Side-chain replacements in a minibinder against RusA

The target is the Holliday junction resolvase RusA from Microbacterium.

Target sequence: MSADAQTGRRSVVIDVLGVPAPQGSKRAFVVGNRAVISEDSKKTAPWRDSVSAAGVAAMAGAPAFDGALRVEIEFRMPRPRSVKRARPSVKPDVDKLARAVLDSLSAAAVIVDDARIVSLRAEKVYADISGATIRVSEVLA

Starting minibinder sequence: SPVERKLADYFLANKAQAKRSPDPDSILKNFKFQFAGQEQGEAAKYAKKFLKEFKKFIKELKKERQ

Backbone model:
Amino acid sequence: MSADAQTGRRSVVIDVLGVPAPQGSKRAFVVGNRAVISEDSKKTAPWRDSVSAAGVAAMAGAPAFDGALRVEIEFRMPRPRSVKRARPSVKPDVDKLARAVLDSLSAAAVIVDDARIVSLRAEKVYADISGATIRVSEVLA
Amino acid sequence: SPVERKLADYFLANKAQAKRSPDPDSILKNFKFQFAGQEQGEAAKYAKKFLKEFKKFIKELKKERQ
């Protein structure tokens, strides 16, 4: 957590490791005579838990952001050895990756409500260490 | 290497967090996810090493608290 002494506006940087996972549609199917609901990615819940835990740690007890907010996210995606493309122009969709992060920020009380976000930037890049860097900052209302 | 240094920084921060935490198993769970997810290249090599060491650390920390 940091505050700009000249403006009093706060910001936080949350850095989390792990392969980013998207928030996708849930699917229902039948196993035996029971209905089962599963997420599109089995890794979404643990990814969201890690983002929330990193958010709680970064906030260090400070009150949740409640003003007008800018959120910036860099998703560091793993590059398989066979892949030659420069940018991860494949699934998971960047908007679904952002959705999972925003839900995690709300769950961790980093932000009061994602409706506060007036500016959202998210991008995917290939990197040697997978994870995400998330910046939340107050903006002039 | 920058990769090793970044992973080492996370490793040390998580050790400190575990020492302060009443629930070191939850710290281990998050650490496993973060480091086991590094499956390629130099990051996979160092992540595997740090994960092995972190598991040992958590085991010893819990033993000391008994």
């Amino acid at each position: 957590m940091s505050a700009d002494a000249q403006t009093g506006r706060r910001s936080v940087v949350i850095d989390v490791l792990g392969v980013p996972a998207p928030q996708g549609s849930k699917r229902a199917f039948v196993v035996g005579n029971r209905a089962v609901i599963s997420e599109d990615s089995k890794k979404t819940a643990p990814w969201r838990d890690s983002v929330s835990a990193a958010g709680v740690a970064a906030m260090a007890g400070a009150p949740a952001f409640d003003g007008a907010l800018r959120v910036e996210i860099e998703f560091r995606m793993p590059r398989p050895r066979s892949v030659k493309r420069a940018r991860p122009s494949v699934k998971p969709d960047v908007d679904k990756l952002a959705r999972a992060v925003l839900d995690s920020l709300s769950a961790a009380a980093v932000i009061v409500d994602d409706a506060r976000i007036v500016s959202l930037r998210a991008e995917k890049v290939y990197a040697d260490i997978s994870g995400a860097t998330i910046r939340v900052s107050e903006v002039l209302a | 290497s920058p990769v090793e240094r970044k992973l080492a920084d996370y490793f040390l921060a998580n050790k400190a967090q575990a020492k302060r935490s009443p629930d070191p198993d939850s710290i281990l769970k998050n650490f496993k996810f973060q480091f086991a997810g590094q499956e390629q290249g130099e990051a996979a090599k160092y992540a595997k090493k740090f994960l092995k060491e972190f598991k040992k650390f958590i085991k010893e920390l819990k033993k000391e608290r008994q």

Every structure and binding outcome here comes from prediction, not measurement.

1. Q: What happens on changing lysine 6 to tryptophan, in the binder's first helix? A: Predicted affinity is lower, so the starting design remains the incumbent, the best so far and the basis for the next round. Lys6 rests against target Ile129. The variant cannot be placed reliably on the target, so any difficulty in fitting the bulky ring is conjecture.

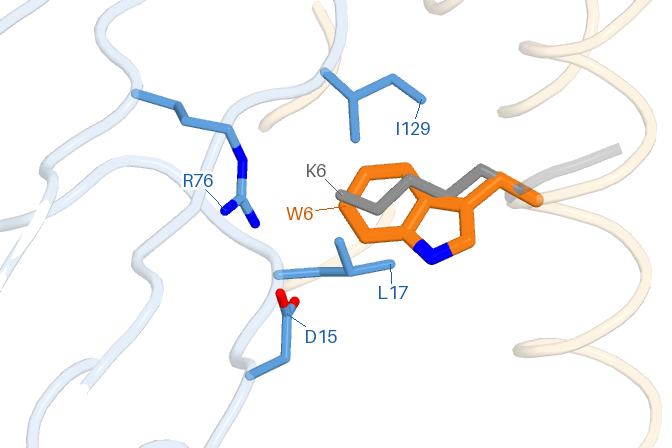
Lysine 6 to tryptophan near target Asp15, Leu17, Arg76 and Ile129, with the old side chain gray, the new one orange and target residues blue. Only one of the repeated predictions is pictured each time, with dashes for its possible hydrogen bonds; the text counts only contacts that most of the models share.

2. Q: What comes of changing glutamine 40 to phenylalanine, in the loop after the binder's second helix? A: Predicted affinity is much higher, and this design becomes the incumbent. Gln40 only grazes target Arg79, Pro80 and Arg81, whereas Phe40 settles against Pro78, Arg79 and Pro80. Proline rings and the hydrocarbon stretch of arginine are good partners for an aromatic ring, which probably explains the gain.

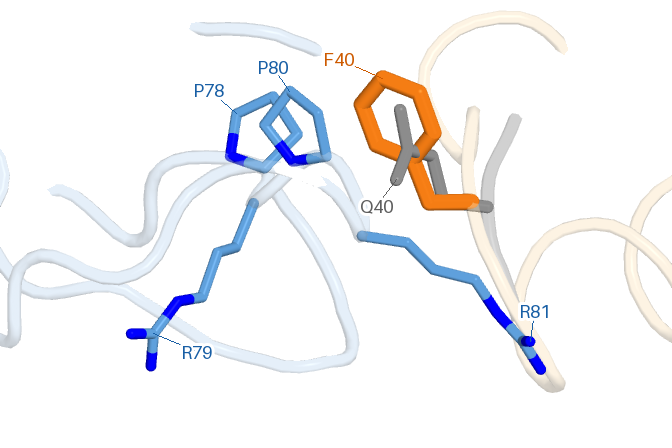
Glutamine 40 to phenylalanine, beside target Pro78, Arg79, Pro80 and Arg81.

3. Q: How does glycine 37 to serine fare, at the end of the second helix? A: It is predicted to destabilize the complex and is dropped. The backbone of Gly37 hydrogen-bonds to target Ser130, while Ser37 lies against target Gly18 instead. Binder Ala43 also meets target Ile129, and binder Lys6 is no longer near the like charge of target Arg76, but these changes apparently fail to offset the lost bond.

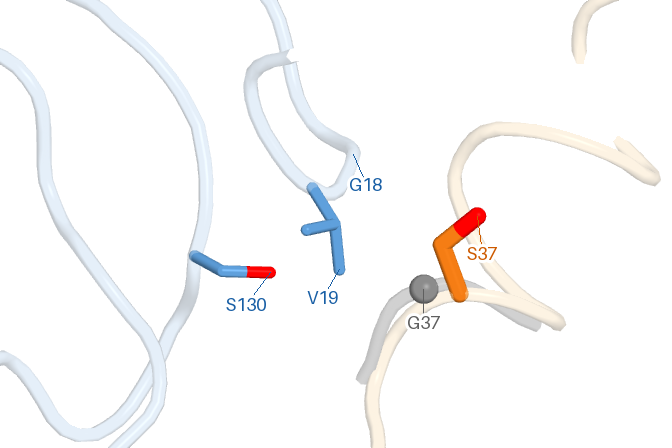
Glycine 37 to serine, with target Gly18, Val19 and Ser130.

4. Q: What does asparagine 30 to serine do, in the second helix? A: Predicted affinity is lower, and Asn30 stays. The asparagine brushes target Ser50 and Ala53, and the shorter serine keeps no lasting contact. Lost reach may matter, though such light contacts make a thin explanation.

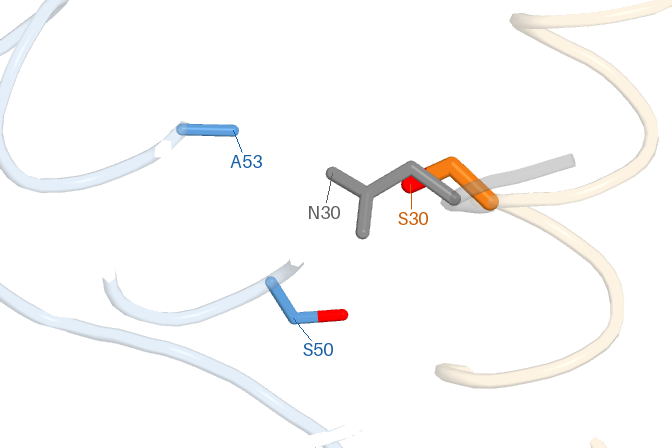
Asparagine 30 to serine, near target Ser50 and Ala53.

5. Q: What follows from phenylalanine 40 to tryptophan, in the binder's loop? A: The replacement is predicted to destabilize the complex greatly, so Phe40 is kept. Phenylalanine fits against target Pro78, Arg79 and Pro80, but the tryptophan variant has no dependable bound arrangement. The larger double ring may be the wrong shape for this patch, although there are no contacts to confirm it.

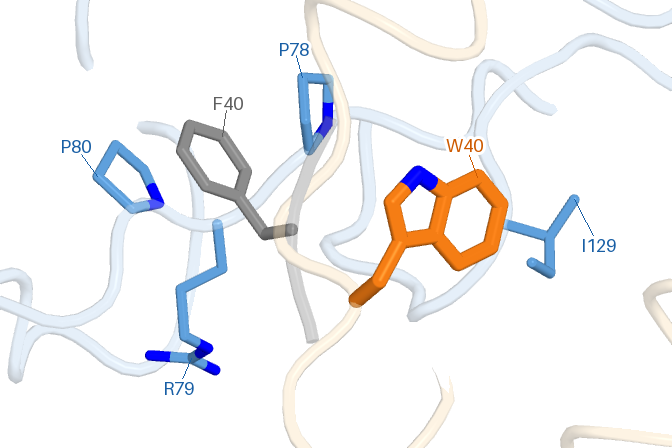
Phenylalanine 40 to tryptophan, with target Pro78, Arg79, Pro80 and Ile129.

6. Q: How does the design respond to lysine 6 to valine, in the first helix? A: Predicted affinity is about the same, and the incumbent stands. Lys6 touches target Ile129 while sitting near the positive charge of target Arg76. Valine keeps the Ile129 contact without that charge, which suggests that the repulsion costs little or that its removal is balanced by another loss.

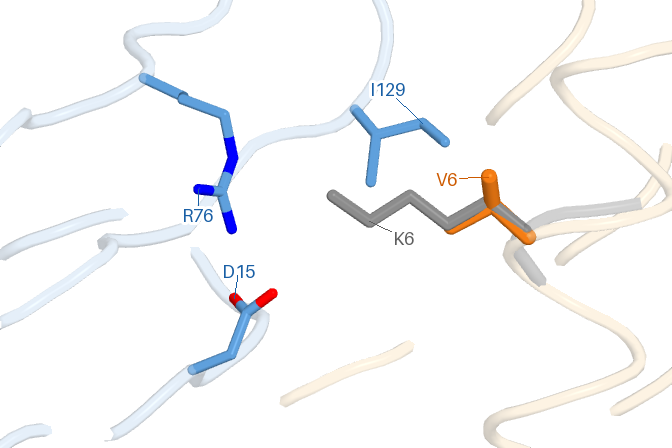
Lysine 6 to valine, near target Asp15, Arg76 and Ile129.

7. Q: What is the effect of asparagine 30 to lysine, in the second helix? A: It is predicted to destabilize the complex, so the incumbent keeps Asn30. Of the asparagine's faint contacts with target Ser50 and Ala53, lysine retains only the second. Both a shorter and a longer side chain do worse, so reach alone is not the reason, and the contacts leave the cause unclear.

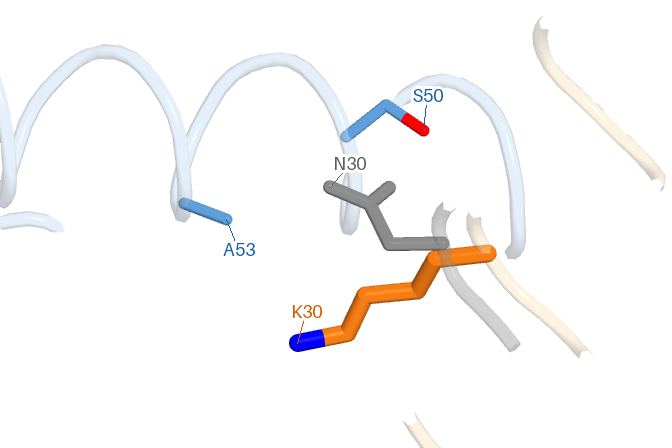
Asparagine 30 to lysine, beside target Ser50 and Ala53.

8. Q: What about proline 24 to leucine, also in the second helix? A: Predicted affinity is much lower, and the replacement is discarded. Pro24 has no persistent contact with the target, and the variant's placement is uncertain, so contacts do not explain the result. Proline restricts the backbone and often suits the start of a helix, so it may help set the binder's shape.

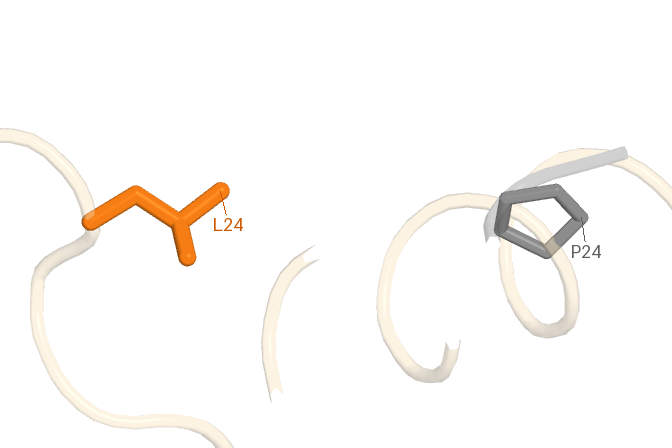
Proline 24 to leucine, overlaid on the earlier design's pose, with no target residue near enough to draw.

9. Q: What results from phenylalanine 40 to valine, in the loop? A: Valine is predicted to destabilize the complex substantially, and Phe40 remains. Val40 still meets target Pro78 and Arg79 but loses the contact with Pro80. Being hydrophobic seems insufficient here, as a short, branched side chain covers less of the patch than the phenyl ring.

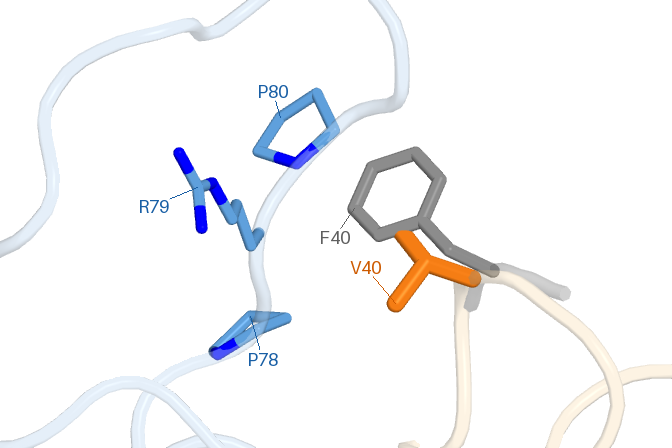
Phenylalanine 40 to valine, with target Pro78, Arg79 and Pro80.

10. Q: How does tyrosine 10 to phenylalanine turn out, in the first helix? A: Predicted affinity is essentially unchanged, so the replacement is not adopted. In the incumbent, Tyr10 leans on target Leu17, and Phe10 touches both Leu17 and Asp15. The tyrosine hydroxyl appears dispensable, and the added contact brings no evident benefit.

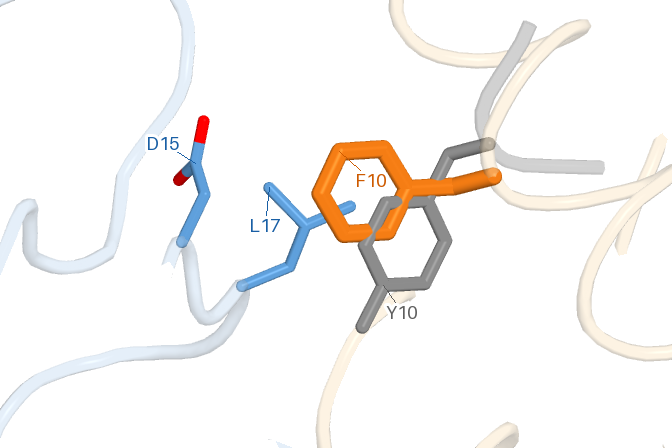
Tyrosine 10 to phenylalanine, beside target Asp15 and Leu17.

11. Q: What happens with phenylalanine 40 to glycine, in the loop? A: Predicted affinity is far lower, and the incumbent holds. With no side chain, Gly40 gives up the packing against target Pro78, Arg79 and Pro80. Binder Gln34 gains a hydrogen bond to the backbone of target Leu17, but binder Gly37 loses its bond to target Ser130. The missing ring is the likely main cost, perhaps compounded by a looser loop.

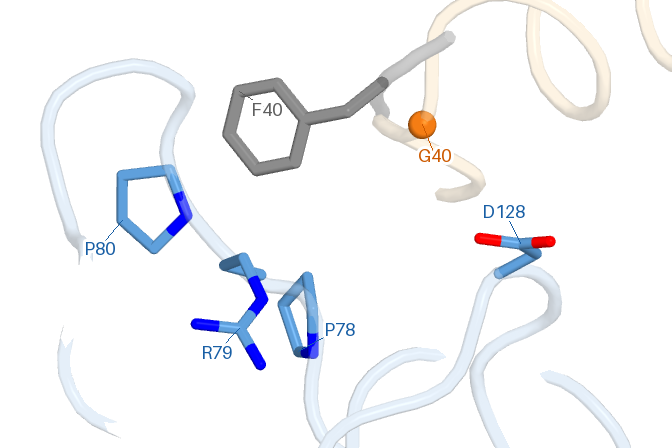
Phenylalanine 40 to glycine, with target Pro78, Arg79, Pro80 and Asp128.

12. Q: What does phenylalanine 40 to glutamate do at the same site? A: It is predicted to destabilize the complex severely and is set aside. Glu40 touches target Pro78 and Pro80 but loses Arg79, forming no salt bridge despite the opposite charges. Elsewhere, binder Ala43 gains contact with target Ile129, and binder Gln38 stops packing against target Ser130. The patch seems to reward a fitting nonpolar surface more than a negative charge.

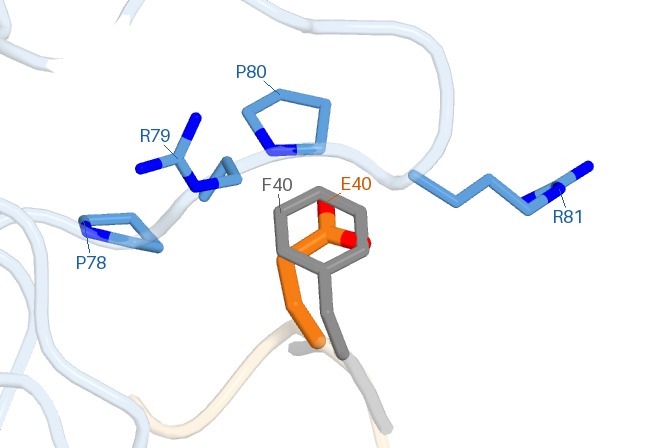
Phenylalanine 40 to glutamate, near target Pro78, Arg79, Pro80 and Arg81.

13. Q: What comes of leucine 7 to proline, in the first helix? A: Predicted affinity is much lower, so Leu7 is retained. The leucine sits against target Ile129, while the variant yields no trustworthy model of the complex. Proline lacks the backbone hydrogen that helical bonding needs, and it plausibly distorts the helix that faces Ile129.

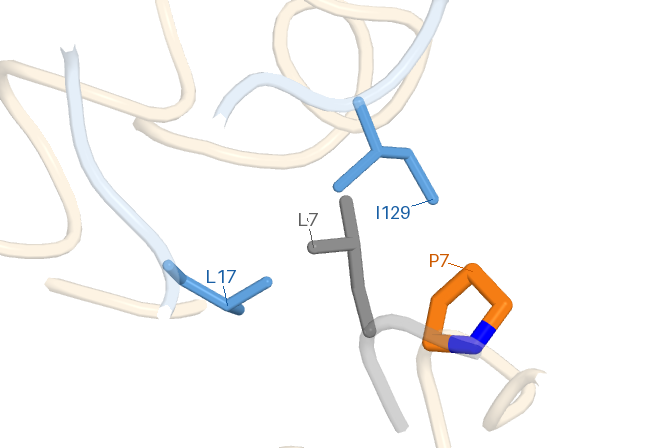
Leucine 7 to proline, overlaid on the earlier design's pose, with target Leu17 and Ile129.

14. Q: How does tyrosine 10 to histidine fare, in the first helix? A: It is predicted to stabilize the complex, and His10 joins Phe40 in the new incumbent. Tyr10 contacts target Leu17, and His10 contacts Asp15 as well. Phenylalanine reaches the same pair without a gain, so contact alone is not the explanation. Histidine's polar ring may be a better neighbor for the aspartate while still covering the leucine.

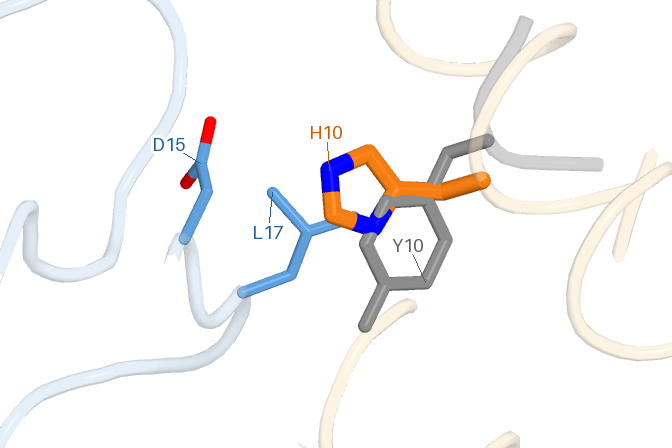
Tyrosine 10 to histidine, beside target Asp15 and Leu17.

15. Q: What is the effect of phenylalanine 33 to asparagine, in the second helix? A: Predicted affinity is lower, and Phe33 stays. Its ring spans target Lys43, Pro46 and Trp47, whereas Asn33 reaches only Pro46. Binder Glu39 picks up target Val19, and binder Gln38 loses its packing against target Ser130. A small polar amide probably cannot replace the broad nonpolar contact with this target helix.

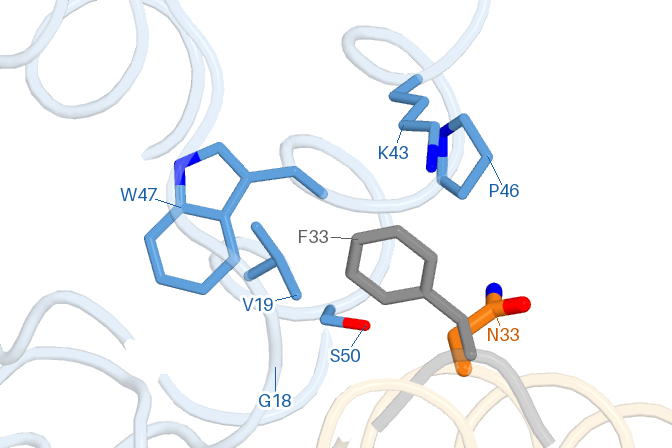
Phenylalanine 33 to asparagine, with target residues including Val19, Lys43, Pro46 and Trp47.

16. Q: What follows from alanine 8 to lysine, in the first helix? A: Predicted affinity stays about level, leaving the incumbent in place. Neither side chain makes sustained contact with the target, which probably explains why the extra length and charge make little difference.

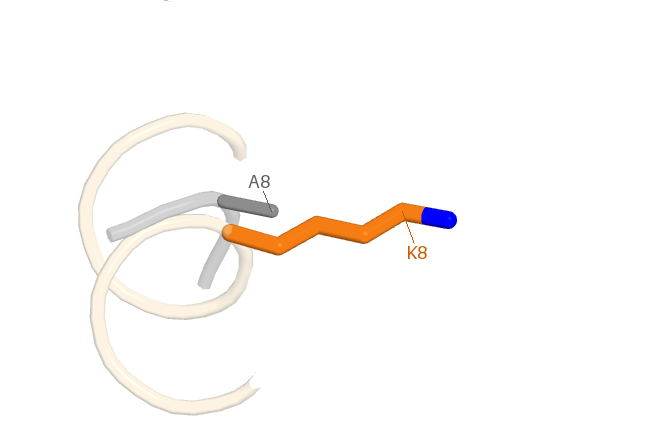
Alanine 8 to lysine, with no target residue close enough to show.

17. Q: What about glutamine 17 to asparagine, further along that binder helix? A: There is no appreciable change in predicted affinity, and Gln17 is kept. The glutamine has no regular partner on the target, and the asparagine merely skims target Ala57. Exchanging similar amides at the margin of the interface appears to matter little.

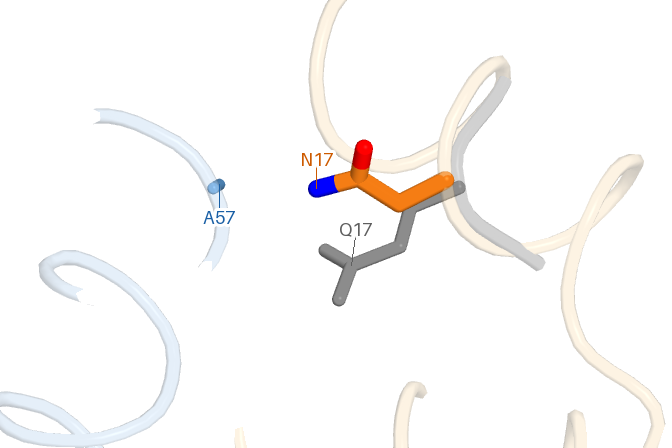
Binder glutamine 17 to asparagine, near target Ala57.

18. Q: What results from histidine 10 to leucine, in the first helix? A: Leucine is predicted to destabilize the complex greatly, so His10 is retained. Leu10 keeps the contact with target Leu17 but loses Asp15. Tyrosine also lacks the Asp15 contact in the previous incumbent yet trails histidine by less, suggesting that a flat aromatic ring matters here as well as polarity.

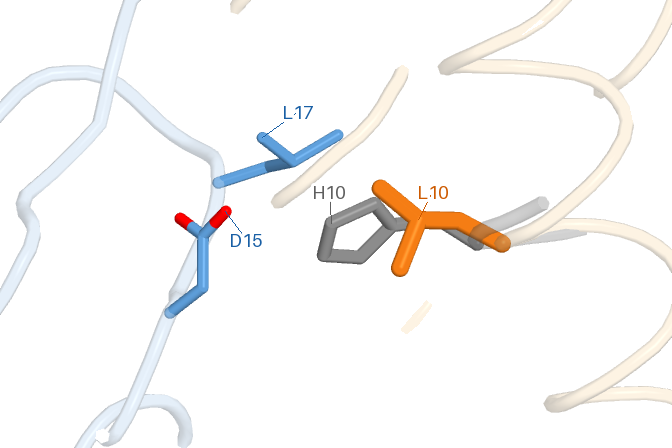
Histidine 10 to leucine, beside target Asp15 and Leu17.

The best design overall carries two replacements, glutamine 40 to phenylalanine and tyrosine 10 to histidine. Its predicted affinity is much higher than that of the starting design, and its interface is modelled with confidence.

Final minibinder sequence: SPVERKLADHFLANKAQAKRSPDPDSILKNFKFQFAGQEFGEAAKYAKKFLKEFKKFIKELKKERQ

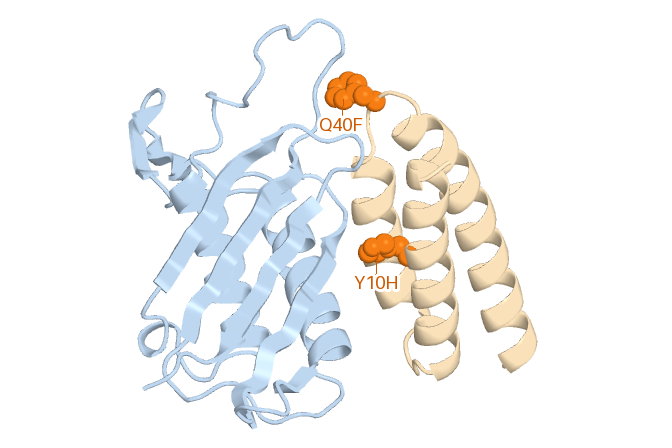
The whole final complex, with the target pale blue, the binder pale orange and the changed side chains, His10 and Phe40, as orange spheres.

Against this target, the predictions favor three well-fitted rings on the binder. Position 40 gives the largest gain, with phenylalanine against target Pro78, Arg79 and Pro80. Position 10 does best with histidine beside target Asp15 and Leu17, followed by tyrosine or phenylalanine. At position 33, phenylalanine covers target Lys43, Pro46 and Trp47 and is preferred to asparagine.

In the modelled complex, binder Gln34 and Phe35 also lie against target Leu17, and binder Val3, Lys6 and Gln38 gather around target Ile129. Gln38 and the backbone of binder Gly37 hydrogen-bond to target Ser130. Lys6 forms a salt bridge with target Asp15 in the final model, although valine does about as well in the earlier Tyr10 design. Binder positions 3, 34, 35 and 38 are never varied, so their preferences are untested.

The predictions argue against tryptophan, valine, glycine or glutamate at binder position 40, leucine at 10 and tryptophan at 6. They favor keeping Gly37, Asn30 and Pro24, even though the last two touch the target little or not at all, and keeping proline out of position 7 in the first helix.